# A minibinder against a bacterial LAGLIDADG domain protein

The surface covered by this binder consisted of an exposed strand edge, a neighbouring helix and nearby loops, with arginines and tyrosines scattered across it. It belonged to the target, a bacterial homing endonuclease LAGLIDADG domain-containing protein.

Target sequence: MNKPPEPSAPTTPFDQGLLLGILIGEGHFGGDGKQPHITLRMHTRHRKLFEAMLRICPGSRLYGPYDHGGRQYYQWMARGKVLREQLVPLLDALPMAELDDHVFERYTDMKTRYGLMNTTPLETQSRETQDTA

Starting 72-residue minibinder: MKELIIPSSASDEELKEKVAEFLEKYGINELDLDDLQEILRALMEYAKEGEKDQEVMFWYKGELYSLIVRPN

Predicted starting complex, target first:
């Protein structure tokens, strides 16, 4: 089971559960005032988990190692297209609110702050076609 | 995993050349080269201050890639 994952396709139920669980435990839902960011910061020993996050969220990036005061960590970050077009639709379809009220509130606050509360692929496609005529 | 190692002393021209060559070698043509250069330039500064390798990783079409800035 250590083989590379299959070619890019919709995330598996296992990947969805892993993603949701790690974001509930360790995720930060924020931004830089201009765009939203979803980040994870964990000790560098967890490198294989970060590599899985990169696979699950193509377009996300891993930075580091950072070492301040003897604490070593990587930072994983999703922003831009992967956040708006993959993560938000995926997380909206998952039972975050049923699992953790606090994290769901932070996630919802990020979406409200950056205008992400009501987007669907079909609705967006119809509007785009109409606007470009 | 595919890796590119760049010394922290690299000039902007050397950085651009090495990154472009790496991306071409692996057929990566959907990344913003200017954005990547800005990220790596910031990593060069951090690598010098921390005296440790700095890394940005990403997934592209079934493979992991790592760009590493090494202090020298």

The binder's second strand paired with the target's strand edge, and its second helix lay alongside. All structures and binding outcomes here were computed, with none measured.

## 1. M1A

M1A rendered the binder less potent in predicted binding than the starting design. The binder's N-terminal Met1 only grazed target Arg47 and Glu51, and alanine made no lasting contact. The longer side chain may have offered some cover at the rim.

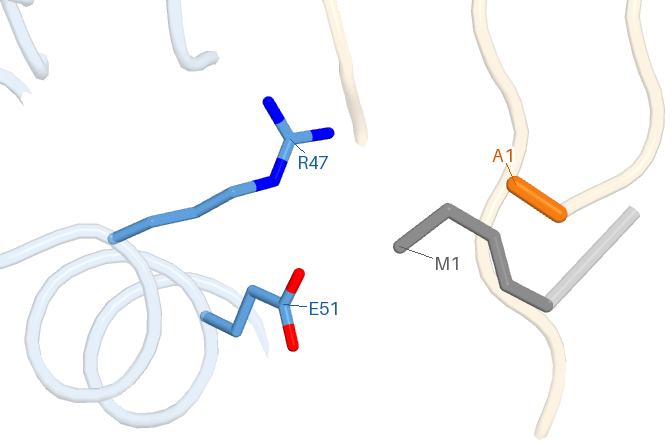
M1A beside target Arg47 and Glu51, with the old side chain gray, the new one orange and target residues blue. In every panel, a dashed line is a polar contact in that particular model; the description keeps to bonds found in a majority of the models.

## 2. I39V and F58L

Per the model, I39V with F58L probably lowered affinity sharply. The binder's helical Ile39 had brushed target Arg61 and Tyr63, and its strand residue Phe58 target Leu54 and Ser60. The variant could not be placed reliably. Smaller side chains may have loosened the binder's own packing, though neither mutation was tested alone.

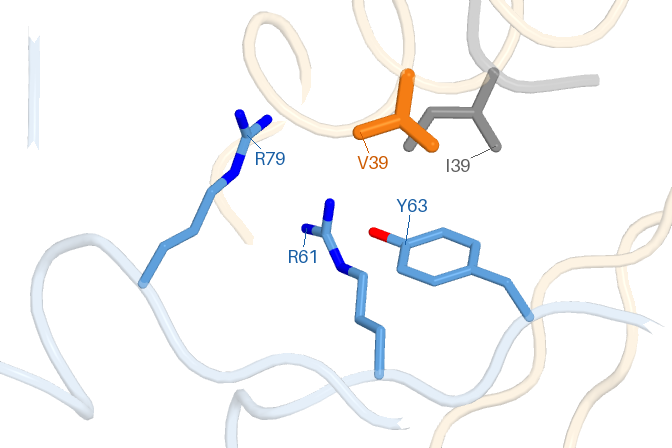
I39V near target Arg61, Tyr63 and Arg79.

## 3. K52R and W59R

With K52R and W59R, predicted binding went far down. Binder loop residue Lys52 had formed a salt bridge with target Asp67, while Trp59, on the second strand, lay against target Leu54, Arg55 and Pro58. No dependable complex emerged. Trading an aromatic ring for a positive charge beside target Arg55 seemed the harsher change, but the effects were not separated.

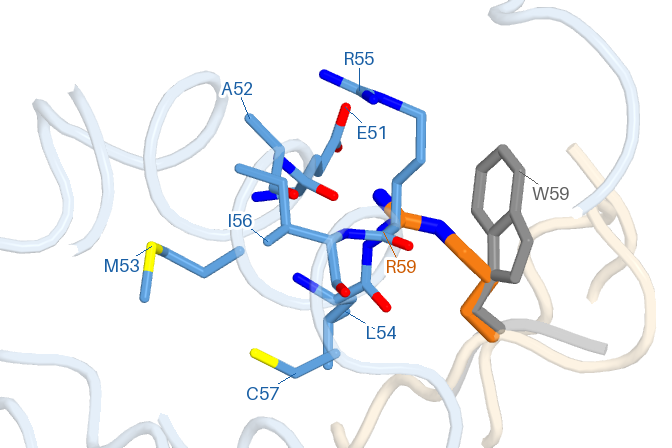
W59R, overlaid on the earlier pose, near target Glu51, Leu54 and Arg55.

## 4. L64P

L64P made the binder far less potent in the prediction. Leu64, on its third strand, had rested against target Glu51 and Leu54; with proline the docking became uncertain. Proline lacks an amide hydrogen and probably distorted the strand.

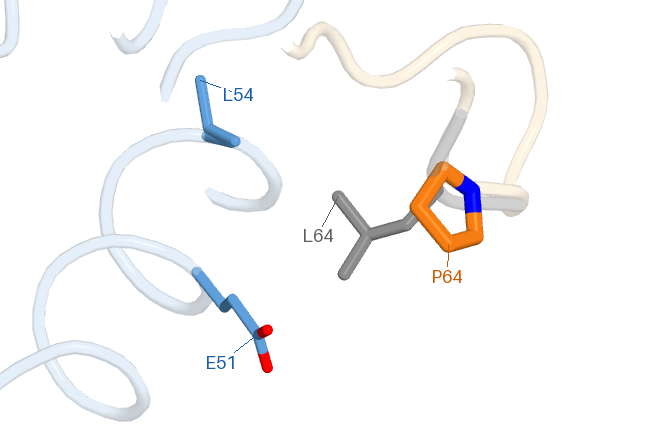
L64P beside target Glu51 and Leu54.

## 5. M1F

According to the model, M1F probably lowered affinity. Phenylalanine did not keep the terminal methionine's light touch on target Arg47 and Glu51, and binder Met57 also came away from that glutamate. Since both alanine and phenylalanine fell short, methionine's flexible reach may have suited this rim.

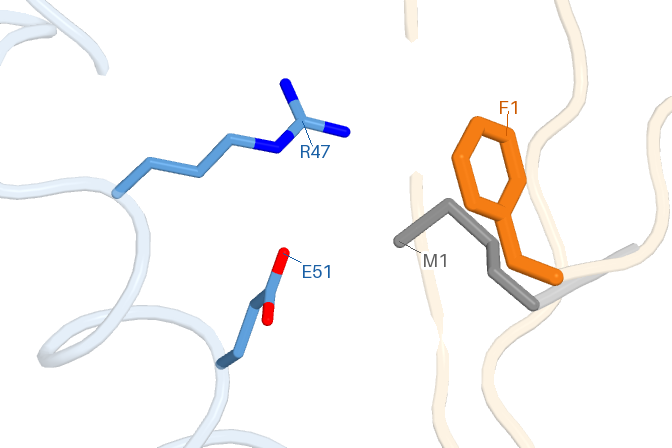
M1F beside target Arg47 and Glu51.

## 6. D53P

With D53P, predicted binding went up greatly, and this variant replaced the start as the best design so far. This binder loop position only skimmed target Pro65, before and after. Elsewhere, binder Glu38 gained a hydrogen bond and packing with target Tyr63, and binder Asp35 settled against target Arg61 as binder Val56 left it. Proline may have stiffened the loop leading into the pairing strand.

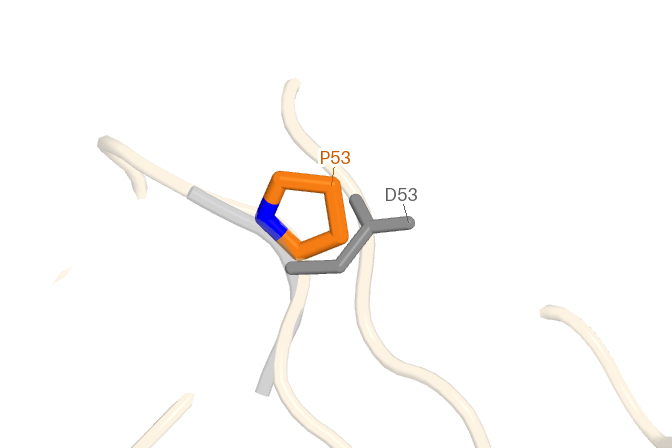
D53P, with no target residue close enough to draw.

## 7. E38D

E38D left the binder much less potent, as modelled. On its second helix, Glu38 had hydrogen-bonded to target Tyr63, formed a salt bridge with target Arg79 and packed against both. Aspartate held none of these, although binder Val56 regained target Arg61. The charge was unchanged, so reach seemed limiting in this setting.

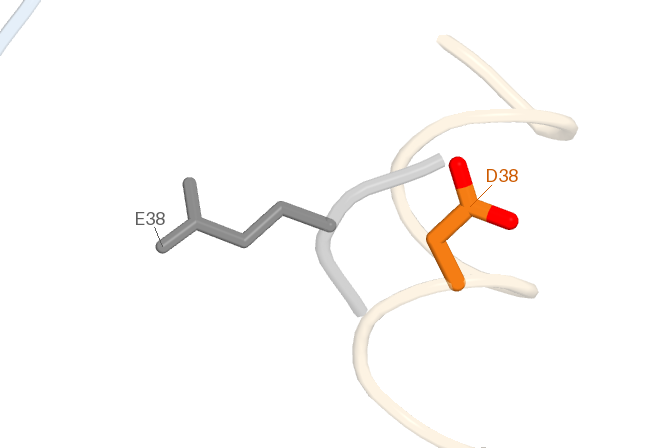
E38D, with the old binder overlaid on the new pose and no target residue in range.

## 8. D35V

The model suggested that D35V lowered affinity. Asp35, on the binder's second helix, had formed salt bridges with target Arg61 and Arg79, whereas uncharged valine merely brushed Arg61. Binder Tyr46 also lost its hydrogen bond to target Tyr66. Here, apparently, nothing made up for the missing charge pairs.

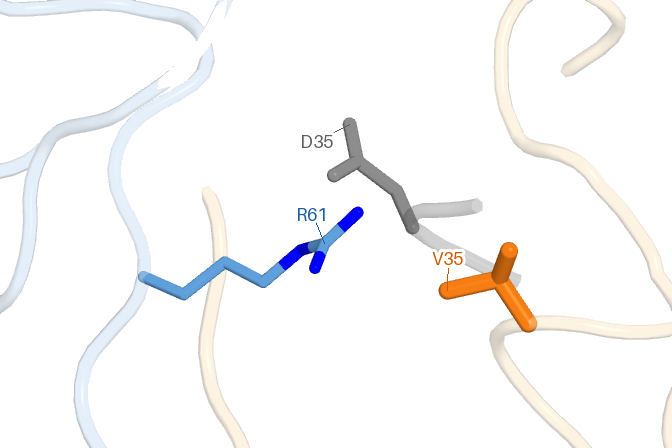
D35V beside target Arg61, with the old binder overlaid on the new pose.

## 9. D34E

For D34E, computed binding fell steeply. The binder's helical Asp34 had only grazed target Arg79, and glutamate found no stable partner. Binder Glu38 lost its hold on target Tyr63, and binder Asp35 its packing against target Arg61, while binder Ile39 and Val56 gained contacts with those residues. The longer side chain may have shifted the helix.

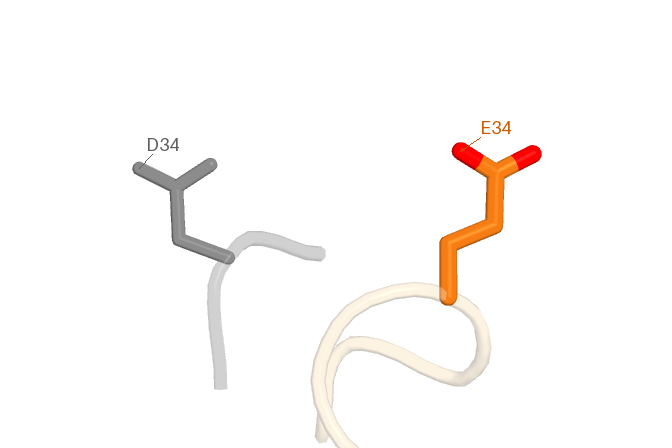
D34E, with the old binder overlaid on the new pose and no target residue in range.

## 10. E55L

E55L rendered the binder far less potent in the model. Glu55, on the pairing strand, had made a salt bridge with target Arg47 and a backbone hydrogen bond with target Gly64. Leucine kept only the latter, suggesting that the charge mattered. Binder Asp35 also lost its bridge to target Arg79, and binder Glu38 its packing against target Tyr63.

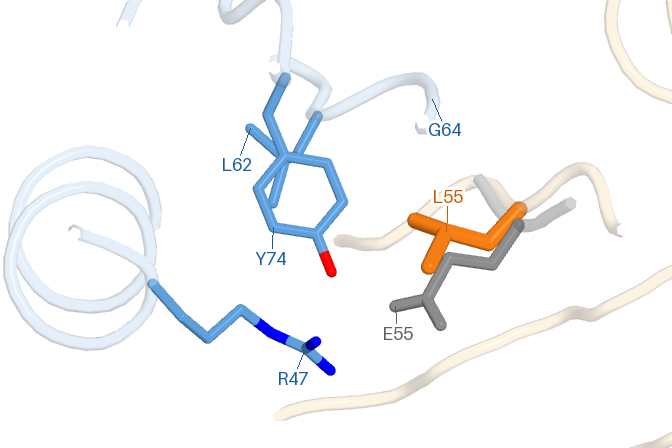
E55L among target Arg47, Leu62, Gly64 and Tyr74.

## 11. E55Y

Per the model, E55Y probably cut affinity heavily. Tyrosine preserved the backbone bond to target Gly64 and leaned on target Pro65, but that packing apparently could not replace the salt bridge with target Arg47.

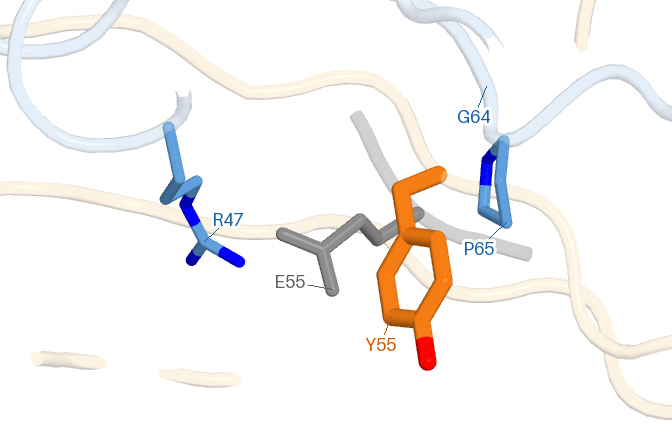
E55Y among target Arg47, Gly64 and Pro65.

## 12. K18L

With K18L, predicted binding went up, and the mutation joined D53P in the best design so far. Neither lysine nor leucine at this position, in the binder's first helix, held any contact with the target. Binder Asp34 gained a salt bridge with target Arg79, but the contacts did not explain how.

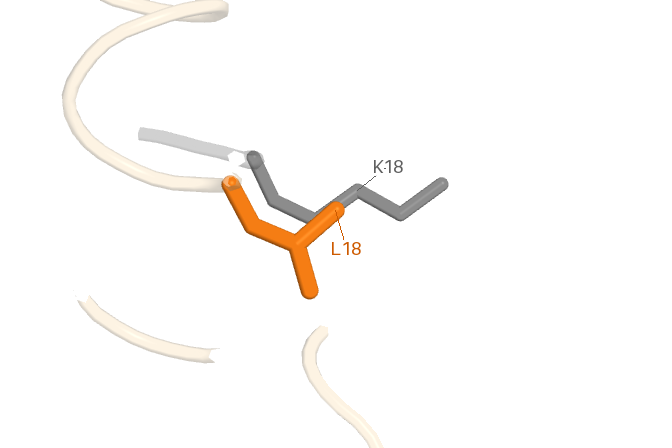
K18L, with no target residue close enough to draw.

## 13. E55Q and L64M

E55Q with L64M made the binder much less potent, as computed. On the binder's sheet, Met64 retained leucine's contacts with target Glu51 and Leu54, while Gln55 kept the backbone bond but lost the bridge to target Arg47. The binder's helical acids also shed contacts with target Arg61 and Arg79. Lost charge fitted the earlier Glu55 mutations, though L64M may have contributed.

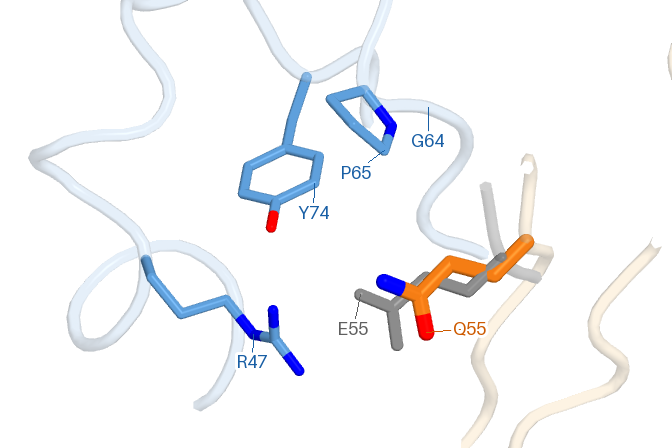
E55Q among target Arg47, Gly64, Pro65 and Tyr74.

## 14. E38D

The model indicated that E38D, now alongside K18L, greatly lowered affinity. In this background binder Glu38 had bridged target Arg61 and Arg79, and the shorter aspartate engaged neither. Binder Asp34, Asp35 and Ala42 lost contacts too, suggesting a loosened helix.

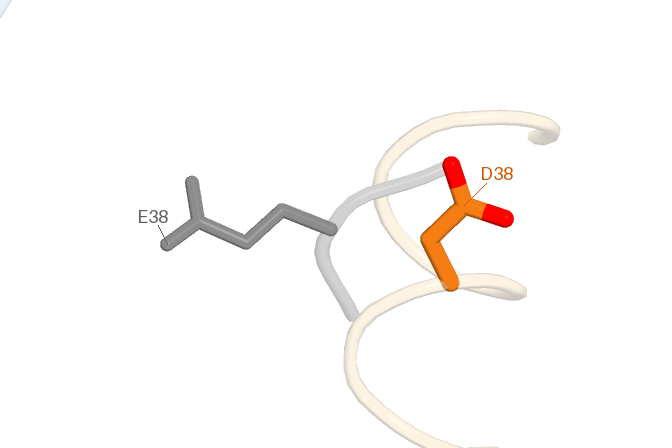
E38D, with the previous binder superposed on the new pose and no target residue nearby.

## 15. E38Q

For E38Q, expected binding went far down. Glutamine matched glutamate's length but held neither target Arg61 nor Arg79, and binder Asp34 and Asp35 again lost contacts. This helix position appeared to need a negative charge.

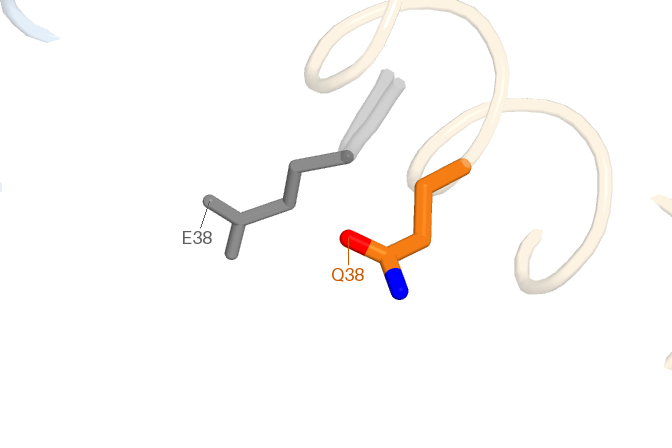
E38Q, with the previous binder superposed on the new pose and no target residue nearby.

## 16. D35V and E38D

D35V with E38D rendered the binder more potent in the prediction, and both entered the best design so far. Binder Val35 gave up aspartate's salt bridges but still packed against target Arg61, while binder Asp38 bridged target Arg61 and Arg79 as glutamate had. Each mutation had hurt alone, although D35V was tested singly only before K18L. Perhaps removing the acid one helical turn away freed the arginines to meet the shorter aspartate.

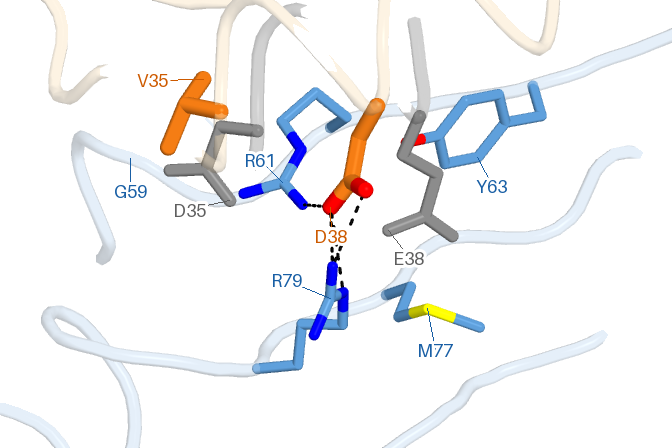
D35V and E38D near target Arg61, Tyr63, Met77 and Arg79.

## 17. A42G

According to the model, A42G probably reduced affinity sharply. Ala42, on the binder's second helix, had set its methyl group against target Tyr63. Glycine lost that contact, and binder Val35 and Asp38 lost theirs with the target arginines. Both the missing methyl and glycine's poor helix propensity may have unseated the helix.

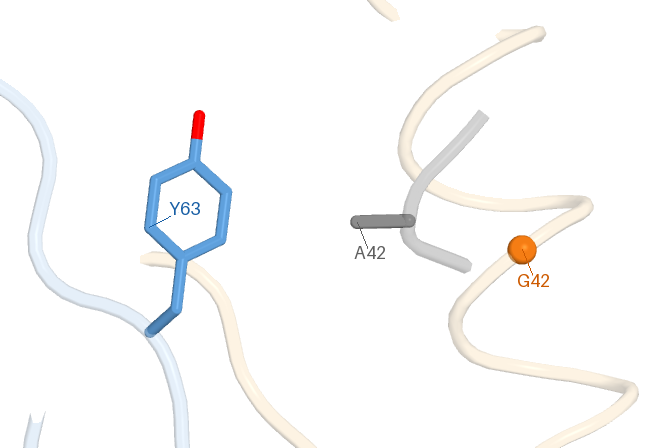
A42G beside target Tyr63.

## 18. E55D and M57E

With E55D and M57E, predicted binding dropped steeply. On the pairing strand, binder Glu55 had reached target Arg47 and Tyr74, and binder Met57 had lain against target Arg47, Glu51 and Leu62. The variant had no trustworthy placement. A shortened acid, or a new charge beside target Glu51, could each have been responsible.

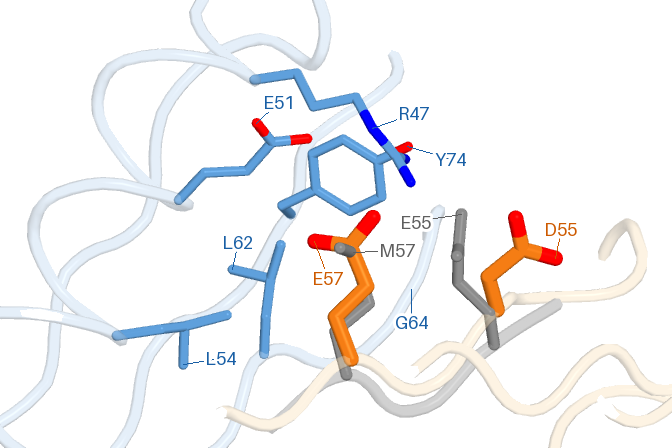
E55D and M57E, overlaid on the earlier pose, near target Arg47, Glu51, Leu62 and Tyr74.

## The best design and what the target wants

The best design overall came from step 16 and carried K18L, D35V, E38D and D53P. Its predicted binding was far better than the start's, with a confidently modelled interface.

Final sequence: MKELIIPSSASDEELKELVAEFLEKYGINELDLDVLQDILRALMEYAKEGEKPQEVMFWYKGELYSLIVRPN

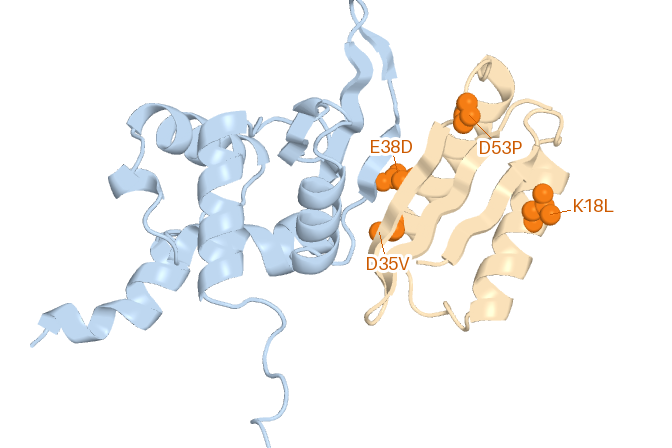
The final complex, with the target pale blue, the binder pale orange and side chains that differ from the start as orange spheres.

The predictions favored a binder strand paired with the backbone of target Leu62 and Gly64, carrying glutamate at position 55 for target Arg47. Beside it, hydrophobic binder Met57, Trp59 and Leu64 covered the target helix around Glu51 and Leu54.

On the binder's second helix, they favored an acid at 38 for target Arg61 and Arg79, either glutamate with Asp35 or, better, aspartate with Val35, plus alanine at 42 against target Tyr63. Binder Pro53 and Leu18 seemed to help indirectly.

They disfavored neutral residues at binder positions 38 and 55, glutamate at 34, glycine at 42, proline at 64, and alanine or phenylalanine at 1. Charges at 57 or 59 and smaller residues at 39 and 58 also looked risky, though these were seen only in double mutants.